Nanobody substitutions at a surface of ribosome-binding factor A

The target, ribosome-binding factor A from Actinomycetota: MLLVNQRRNKPVRRGGPKYARTDRVKELIREIVATEIERMGDERLFSVAITGADVDNELAKAIVYFDVLDEEDLPTAQLALDENRYRFQKAFGEGTRMRRTPRFEFQLDASIGGASRIEKILGDIKASEQESN

The starting nanobody: QVQLVESGGGLAQAGGSLRLSCAASGRTSSIKTTAWFRQPPGKEREFVAAGIWSRGKTYYADSVKGRFTISRDNAKNTVYLQMNSLKPEDTAVYYCAANPAAGLLGEHYFEYWGQGTQVTVSS

Predicted starting complex, target first:
């Protein structure tokens, strides 16, 4: 889900490639991981959305971004993703012609709600400590 | 800052028990989450157990549920991992890690790490 980047001032390109090569890899990662989550039927992942990915040029590492509907689910979603990393990496390797499969690292998407959510958790803790005085 | 020191590792037989300790010193009041990770021989480090102390919640890897228990003694600033029904697959270096934020259990969020303690389980 990269809709938040649609807003403005993107150059209009005619006849050019749709994506840079790394952009295509990022989209493949997102699609493959999301599809595998649907196949798993793991209840810890029911509210998880894969929102994007970043990958280095050497395909050594990819950061796979996710979001959860309820902050309460964040710890278990993180664990379920991490526990199944090899399954996701295998699905990517089988679904592509790439020479290598990057190591996936799953991170909460901080770009649109994640950073605010993390900061709110920390802020709530600080506010609670102040009120106890 | 925070310093973490693990202890209690060693050699155990399959079916046996060990208790690991993670003693924290320094600015320990800032710690909201403590976790145990382990690195088996030739494998990547993996999650074992965590406590989000501000929320009273604990979490376990599926491979250790029902066998391992994480707990904390606030008076001693010490977190424990009670390991029962040990298996050879539990052989690893065990690391204690701490995070000032609640709710973030990804390995990359943990700011403070101990040096590790070896656990070896023979069949």
């Amino acid at each position: 889900m990269l809709l938040v980047n649609q807003r403005r001032n993107k150059p209009v390109r005619r006849g050019g490639p749709k994506y840079a090569r790394t952009d295509r890899v990022k989209e493949l990662i997102r699609e493959i991981v999301a599809t595998e989550i649907e196949r798993m039927g793991d209840e810890r992942l029911f509210s998880v959305a894969i929102t994007g990915a970043d990958v280095d040029n050497e395909l050594a590492k990819a950061i796979v971004y996710f979001d959860v509907l309820d902050e309460e689910d964040l710890p278990t979603a993180q664990l379920a993703l991490d526990e199944n990393r090899y399954r996701f990496q295998k699905a990517f390797g089988e679904g592509t012609r790439m020479r290598r499969t990057p190591r996936f690292e799953f991170q909460l998407d901080a770009s649109i709600g994640g950073a605010s959510r993390i900061e709110k958790i920390l802020g709530d803790i600080k506010a609670s400590e102040q009120e106890s005085n | 800052q925070v310093q973490l020191v693990e202890s209690g590792g060693g050699l155990a037989q399959a079916g046996g028990s060990l208790r690991l300790s993670c003693a924290a010193s320094g600015r320990t009041s800032s710690i909201k989450t403590t976790a145990w990770f382990r690195q088996p021989p030739g494998k990547e480090r993996e999650f074992v157990a965590a406590g989000i102390w501000s929320r009273g919640k604990t979490y376990y890897a599926d491979s250790v549920k029902g066998r391992f228990t994480i707990s904390r003694d606030n008076a001693k600033n010490t977190v424990y991992l009670q390991m029962n029904s040990l298996k050879p697959e539990d052989t690893a270096v065990y690391y204690c890690a701490a995070n000032p934020a609640a709710g973030l259990l990804g390995e990359h969020y943990f700011e403070y790490w101990g040096q590790g303690t070896q656990v070896t389980v023979s069949s």

The site combined helices with a neighboring strand. The nanobody's Phe47, Ile52, Tyr59 and Leu105 covered a nonpolar helical patch around target Pro75 and Leu79. Its His108 and Tyr109 met the strand, and its framework Glu44 paired with target Arg85 and Arg103.

All structures and outcomes here were computed, and none was measured in an experiment. Numbering is sequential along each chain rather than by an antibody scheme. Substitutions were all in the nanobody, each variant being built from and compared with the best design so far, the parent sequence.

1. Lys32 to Leu in CDR1 was paired with Gly103 to Leu in CDR3. The lysine had no steady target contact, and the glycine grazed target Leu74 and Pro75. Computed binding went up, and this became the parent sequence. Leu103 packed against target Glu71 and Pro75, Leu32 brushed the helix around target Ile125, and nanobody Arg55 gained a salt bridge to target Glu72. Added nonpolar contact probably helped, though neither substitution was tested alone.

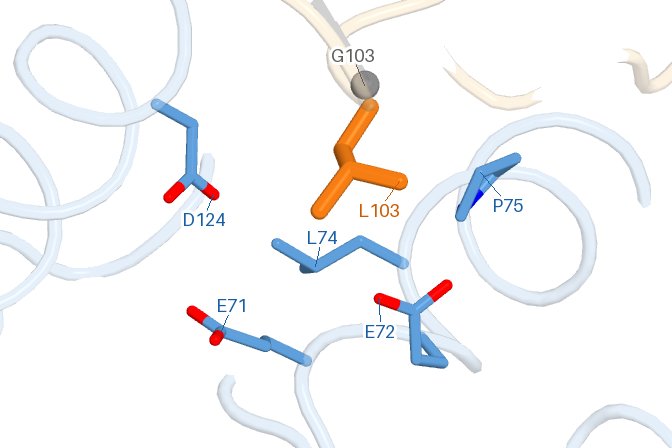
Gly103 to Leu near target Glu71, Leu74 and Pro75, with the old residue gray, the new orange and the target blue. These views use one predicted model apiece and draw its polar contacts as dashes; the text goes by what most predictions agree on, which may be fewer bonds.

2. Ser54 to Val, Ala101 to Ser and Gly106 to Val came together. Ser54, in CDR2, had no stable contact; Ala101 lightly touched target Leu122 and Ile125, and Gly106 target Gln78 and Asp82. Computed binding fell sharply, and no reliable complex emerged. A branched valine may have been too crowded at 106, but the cause was not isolated.

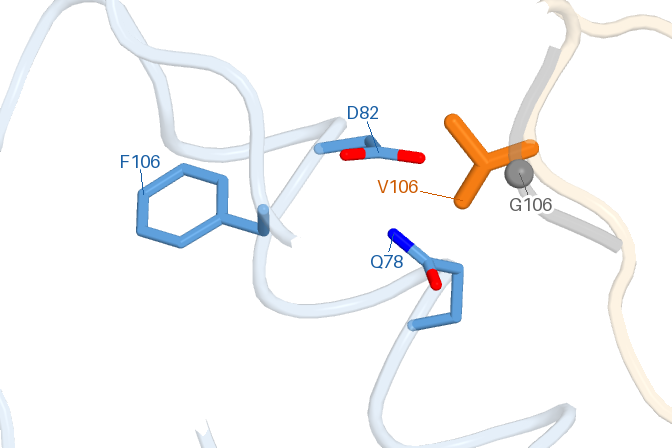
Gly106 to Val, overlaid on the parent's pose, near target Gln78, Asp82 and Phe106.

3. The next variant combined Ser30 to Asp, Pro100 to Val and His108 to Asn. Ser30 made no lasting contact, Pro100 skimmed target Ile125, and His108 lay against target Glu105 and Gln107. Computed binding dropped steeply. With the nanobody's placement uncertain, lost strand packing or a looser CDR3 could only be guesses.

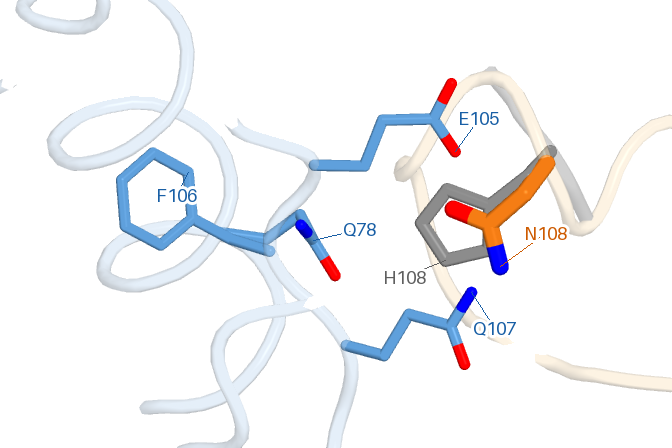
His108 to Asn beside target Glu105, Phe106 and Gln107.

4. Tyr109 to Arg replaced a CDR3 residue hydrogen-bonded to the backbone of target Leu108. This alone sent computed binding far down and left no trustworthy pose. Arginine can donate hydrogen bonds, but its flexible, charged side chain presumably could not reproduce the ring's fit against the strand.

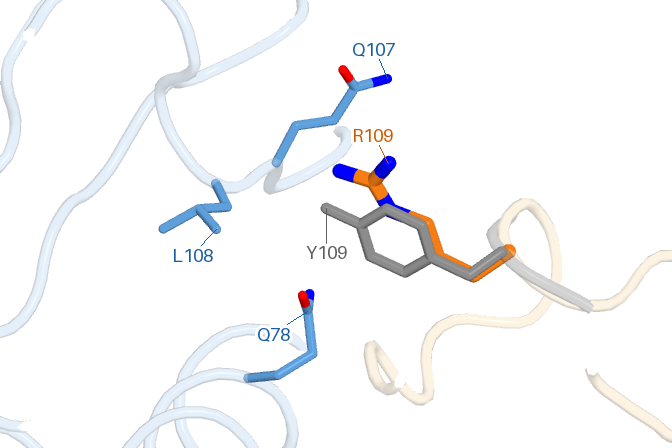
Tyr109 to Arg, superposed on the parent's pose, near target Gln107 and Leu108.

5. Ala101 to Ser returned, with Leu103 to Tyr and Tyr112 to Trp. Ala101 had grazed target Leu122 and Ile125, Leu103 rested on target Glu71 and Pro75, and Tyr112 lacked a steady contact. Computed binding rose, and all three were carried forward. Ser101 hydrogen-bonded to the backbone of target Ile121, Tyr103 spanned target Glu71, Lys120 and Ile121, and Pro100 settled against target Asp124 and Ile125. Trp112 found no regular partner. Together, the substitutions seemed to secure CDR3 against the helix bearing Ile121.

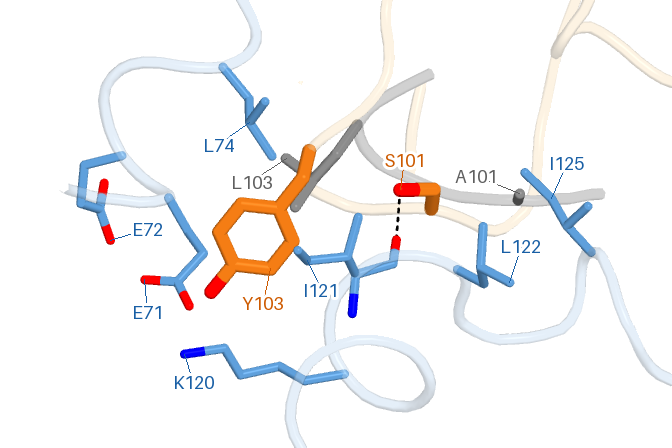
Leu103 to Tyr and Ala101 to Ser near target Glu71, Lys120 and Ile121.

6. Pro100 to Tyr altered the residue now lying on target Asp124 and Ile125. Computed binding was essentially unchanged, and the parent sequence stayed. Tyr100 packed on target Leu122 instead, while Tyr103 picked up target Leu74, apparently an even exchange.

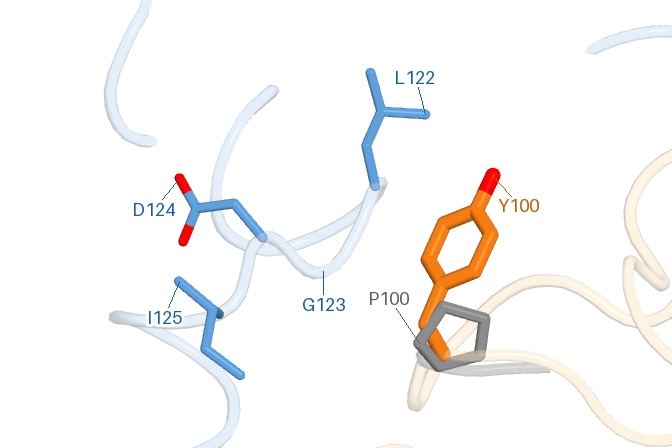
Pro100 to Tyr beside target Leu122, Asp124 and Ile125.

7. Leu32 to Glu put a charge at a position that by now had no persistent target contact. Up went computed binding, giving a new parent sequence. Glu32 had no steady partner either, although Arg55 now packed against target Glu72. Glutamate may suit an exposed position better than leucine, but the contacts did not clearly explain the gain.

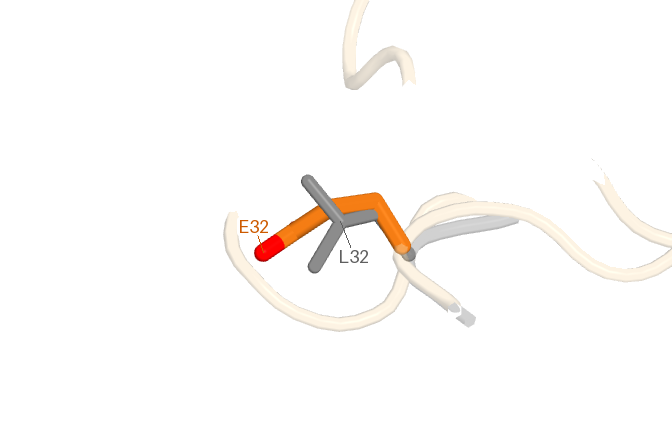
Leu32 to Glu, with no target residue near enough to draw.

8. Arg55 to Asn accompanied Gly106 to Asn. The CDR2 arginine was salt-bridged to target Glu72, while the glycine just reached target Gln78 and Asp82. Computed binding went down heavily. Asn55 lost steady contact, Asn106 pressed on Gln78, and the nanobody shifted, drawing Ile52 off target Pro75 and His108 off target Glu105. The missing charge pair, the added bulk, or both could have been responsible.

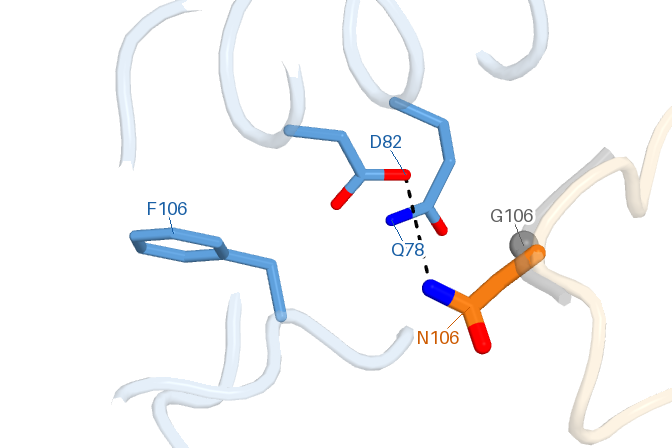
Gly106 to Asn near target Gln78 and Asp82.

9. Tyr59 to Phe removed the hydroxyl from a CDR2 ring covering target Pro75, Thr76 and Leu79. Computed binding held about level, and the substitution was not kept. Phe59 retained Pro75 and Leu79 but not Thr76, suggesting that the ring did the useful work.

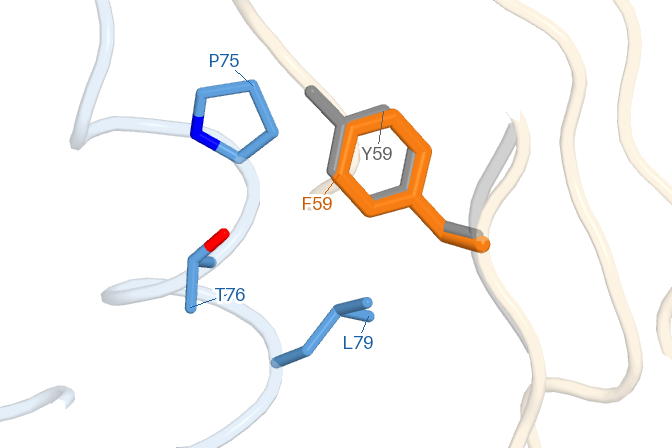
Tyr59 to Phe against target Pro75, Thr76 and Leu79.

10. Gly106 to Ile, His108 to Lys and Glu111 to Arg were combined in CDR3. Gly106 grazed target Gln78 and Asp82, His108 packed on target Glu105 and Gln107, and Glu111 sat near the like-charged target Glu129. The result was a large fall in computed binding. Lys108 hydrogen-bonded to Gln107, and Arg111 formed salt bridges with target Asp124 and Glu131, yet Tyr109 lost its backbone hydrogen bond and Pro100 left target Ile125. Ile106, against Gln78, may have wedged the loop away; every variant replacing this glycine had fared badly, though always with other substitutions.

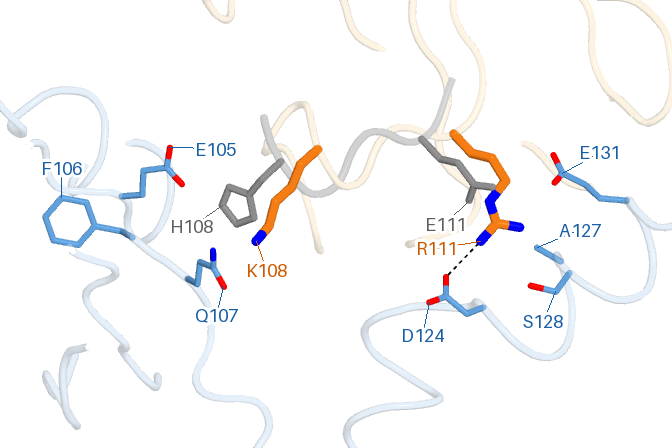
His108 to Lys and Glu111 to Arg, with target Glu105, Gln107, Asp124 and Glu131.

11. Leu104 to Tyr enlarged a CDR3 side chain resting on target Ile121. Computed binding decreased greatly. Tyr104 reached target Leu74 and Leu108 instead, the pose shifted, and Ser101 lost its hydrogen bond while Pro100 slipped off target Ile125. The ring probably did not fit the leucine's space.

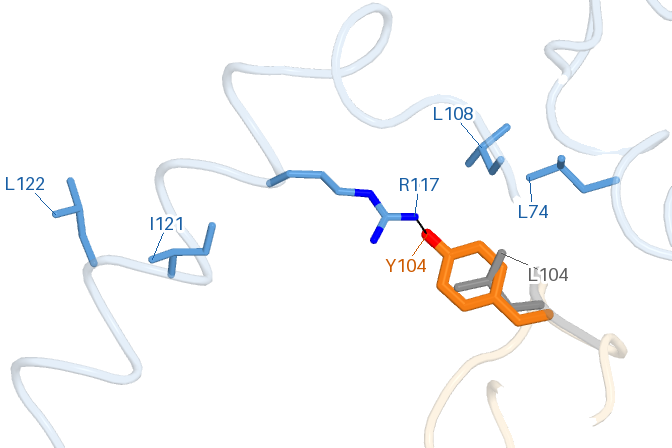
Leu104 to Tyr among target Leu74, Leu108 and Ile121.

12. Leu104 to Gly removed that same side chain from target Ile121. Here too, computed binding went far down. Gly104 had no steady contact, Ser101's hydrogen bond disappeared, Pro100 left target Ile125, and Tyr103 left target Glu71. Leucine thus appeared to be a well-sized anchor that positioned its neighbors.

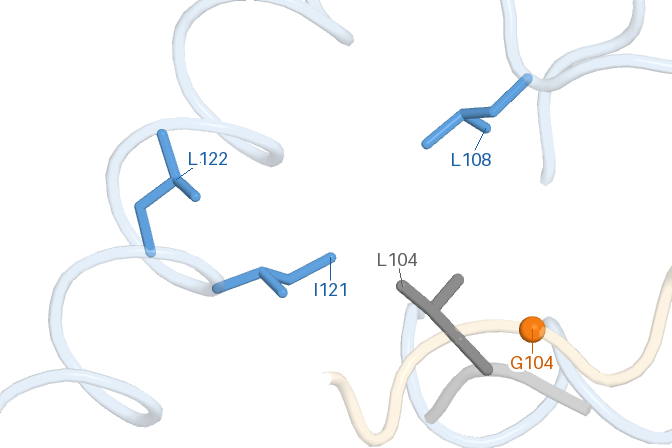
Leu104 to Gly near target Leu108, Ile121 and Leu122.

13. Tyr59 to Gly and Tyr103 to His changed the rings lying, respectively, on target Pro75, Thr76 and Leu79 and on target Glu71, Lys120 and Ile121. Computed binding plunged. The nanobody adopted a different pose, with Gly59 scarcely reaching target Leu69 and His103 against target Ala34, Ile37, Glu38 and Phe46, hydrogen-bonded to nearby backbone. Too little packing probably remained to hold the original arrangement.

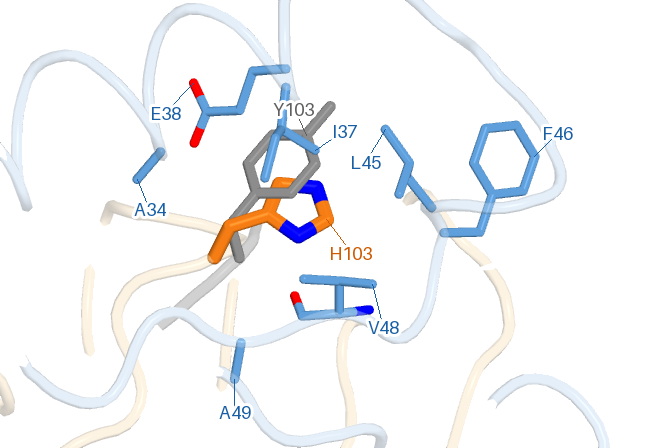
Tyr103 to His, with the parent overlaid on the new pose, near target Ala34, Ile37, Glu38 and Phe46.

14. Arg55 to Tyr was made alongside Pro100 to Val. The arginine paired with target Glu72, and the proline lay on target Asp124 and Ile125. Computed binding went down. Tyr55 found no stable partner, and Val100 kept only Ile125. Since position 100 had tolerated tyrosine, the lost salt bridge seemed the likelier cause, although valine could have contributed.

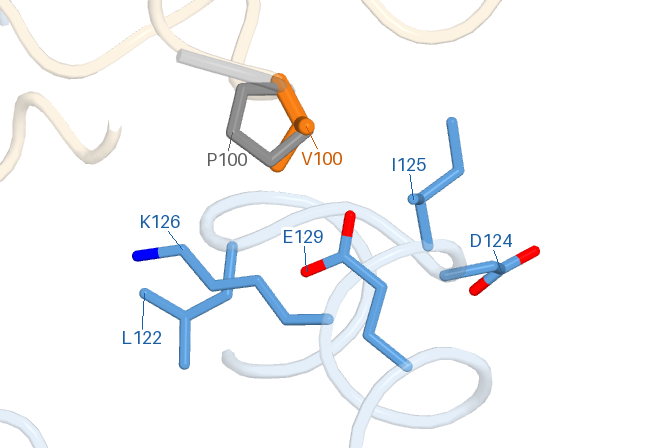
Pro100 to Val beside target Asp124 and Ile125.

15. Leu104 to Arg and Leu105 to Phe replaced adjacent leucines, the first on target Ile121 and the second on target Pro75 and Leu79. A steep decline in computed binding followed. Arg104 packed on target Leu108 and formed a salt bridge with target Glu119, while Phe105 exchanged Leu79 for target Gln78. The pose shifted, pulling Ile52 off Pro75 and Tyr59 off Leu79. New charge pairs apparently could not compensate for disrupted nonpolar packing.

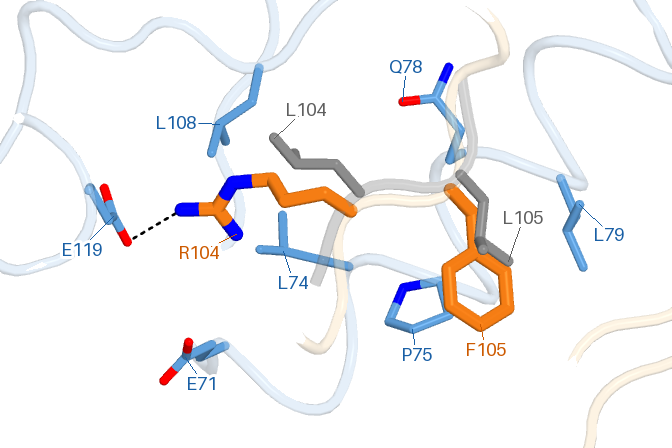
Leu104 to Arg and Leu105 to Phe near target Pro75, Gln78, Leu108 and Glu119.

16. His108 to Arg changed the residue packed on target Glu105 and Gln107. Computed binding scarcely moved, so the parent sequence was retained. Arg108 kept Gln107 and formed a salt bridge with Glu105, whose benefit may have been offset by the cost of desolvating both charges.

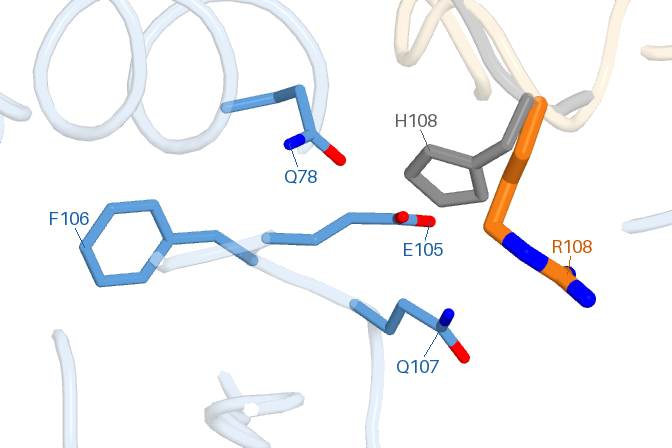
His108 to Arg beside target Glu105 and Gln107.

The best design was variant 7, carrying Glu32, Ser101, Tyr103 and Trp112. Its computed binding was far above that of the starting nanobody, and its interface was predicted with confidence.

Its sequence: QVQLVESGGGLAQAGGSLRLSCAASGRTSSIETTAWFRQPPGKEREFVAAGIWSRGKTYYADSVKGRFTISRDNAKNTVYLQMNSLKPEDTAVYYCAANPSAYLLGEHYFEWWGQGTQVTVSS

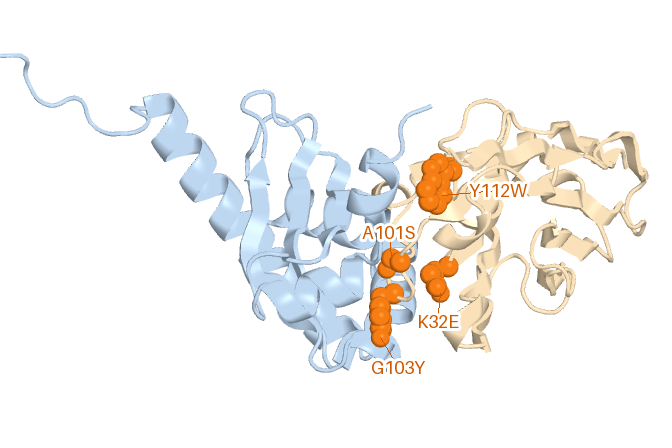
The final complex, target pale blue and nanobody pale orange, with side chains that differ from the start as orange spheres.

The predictions favored well-fitted nonpolar packing supported by a few polar contacts. On the nanobody, that meant leucine at 104 against target Ile121 and tyrosine at 109 hydrogen-bonding to the backbone of target Leu108. An aromatic ring at 59, with Phe47, Ile52 and Leu105, covered the target's Pro75 and Leu79 patch. Serine at 101 and tyrosine at 103 were favored as part of a combination, as was keeping Arg55 opposite target Glu72. Position 32 preferred glutamate to leucine, while 100 accepted proline or tyrosine and 108 histidine or arginine. The predictions argued against resizing Leu104, replacing Tyr109 with arginine and, less directly, adding a side chain at Gly106 or pursuing salt bridges at the expense of existing packing.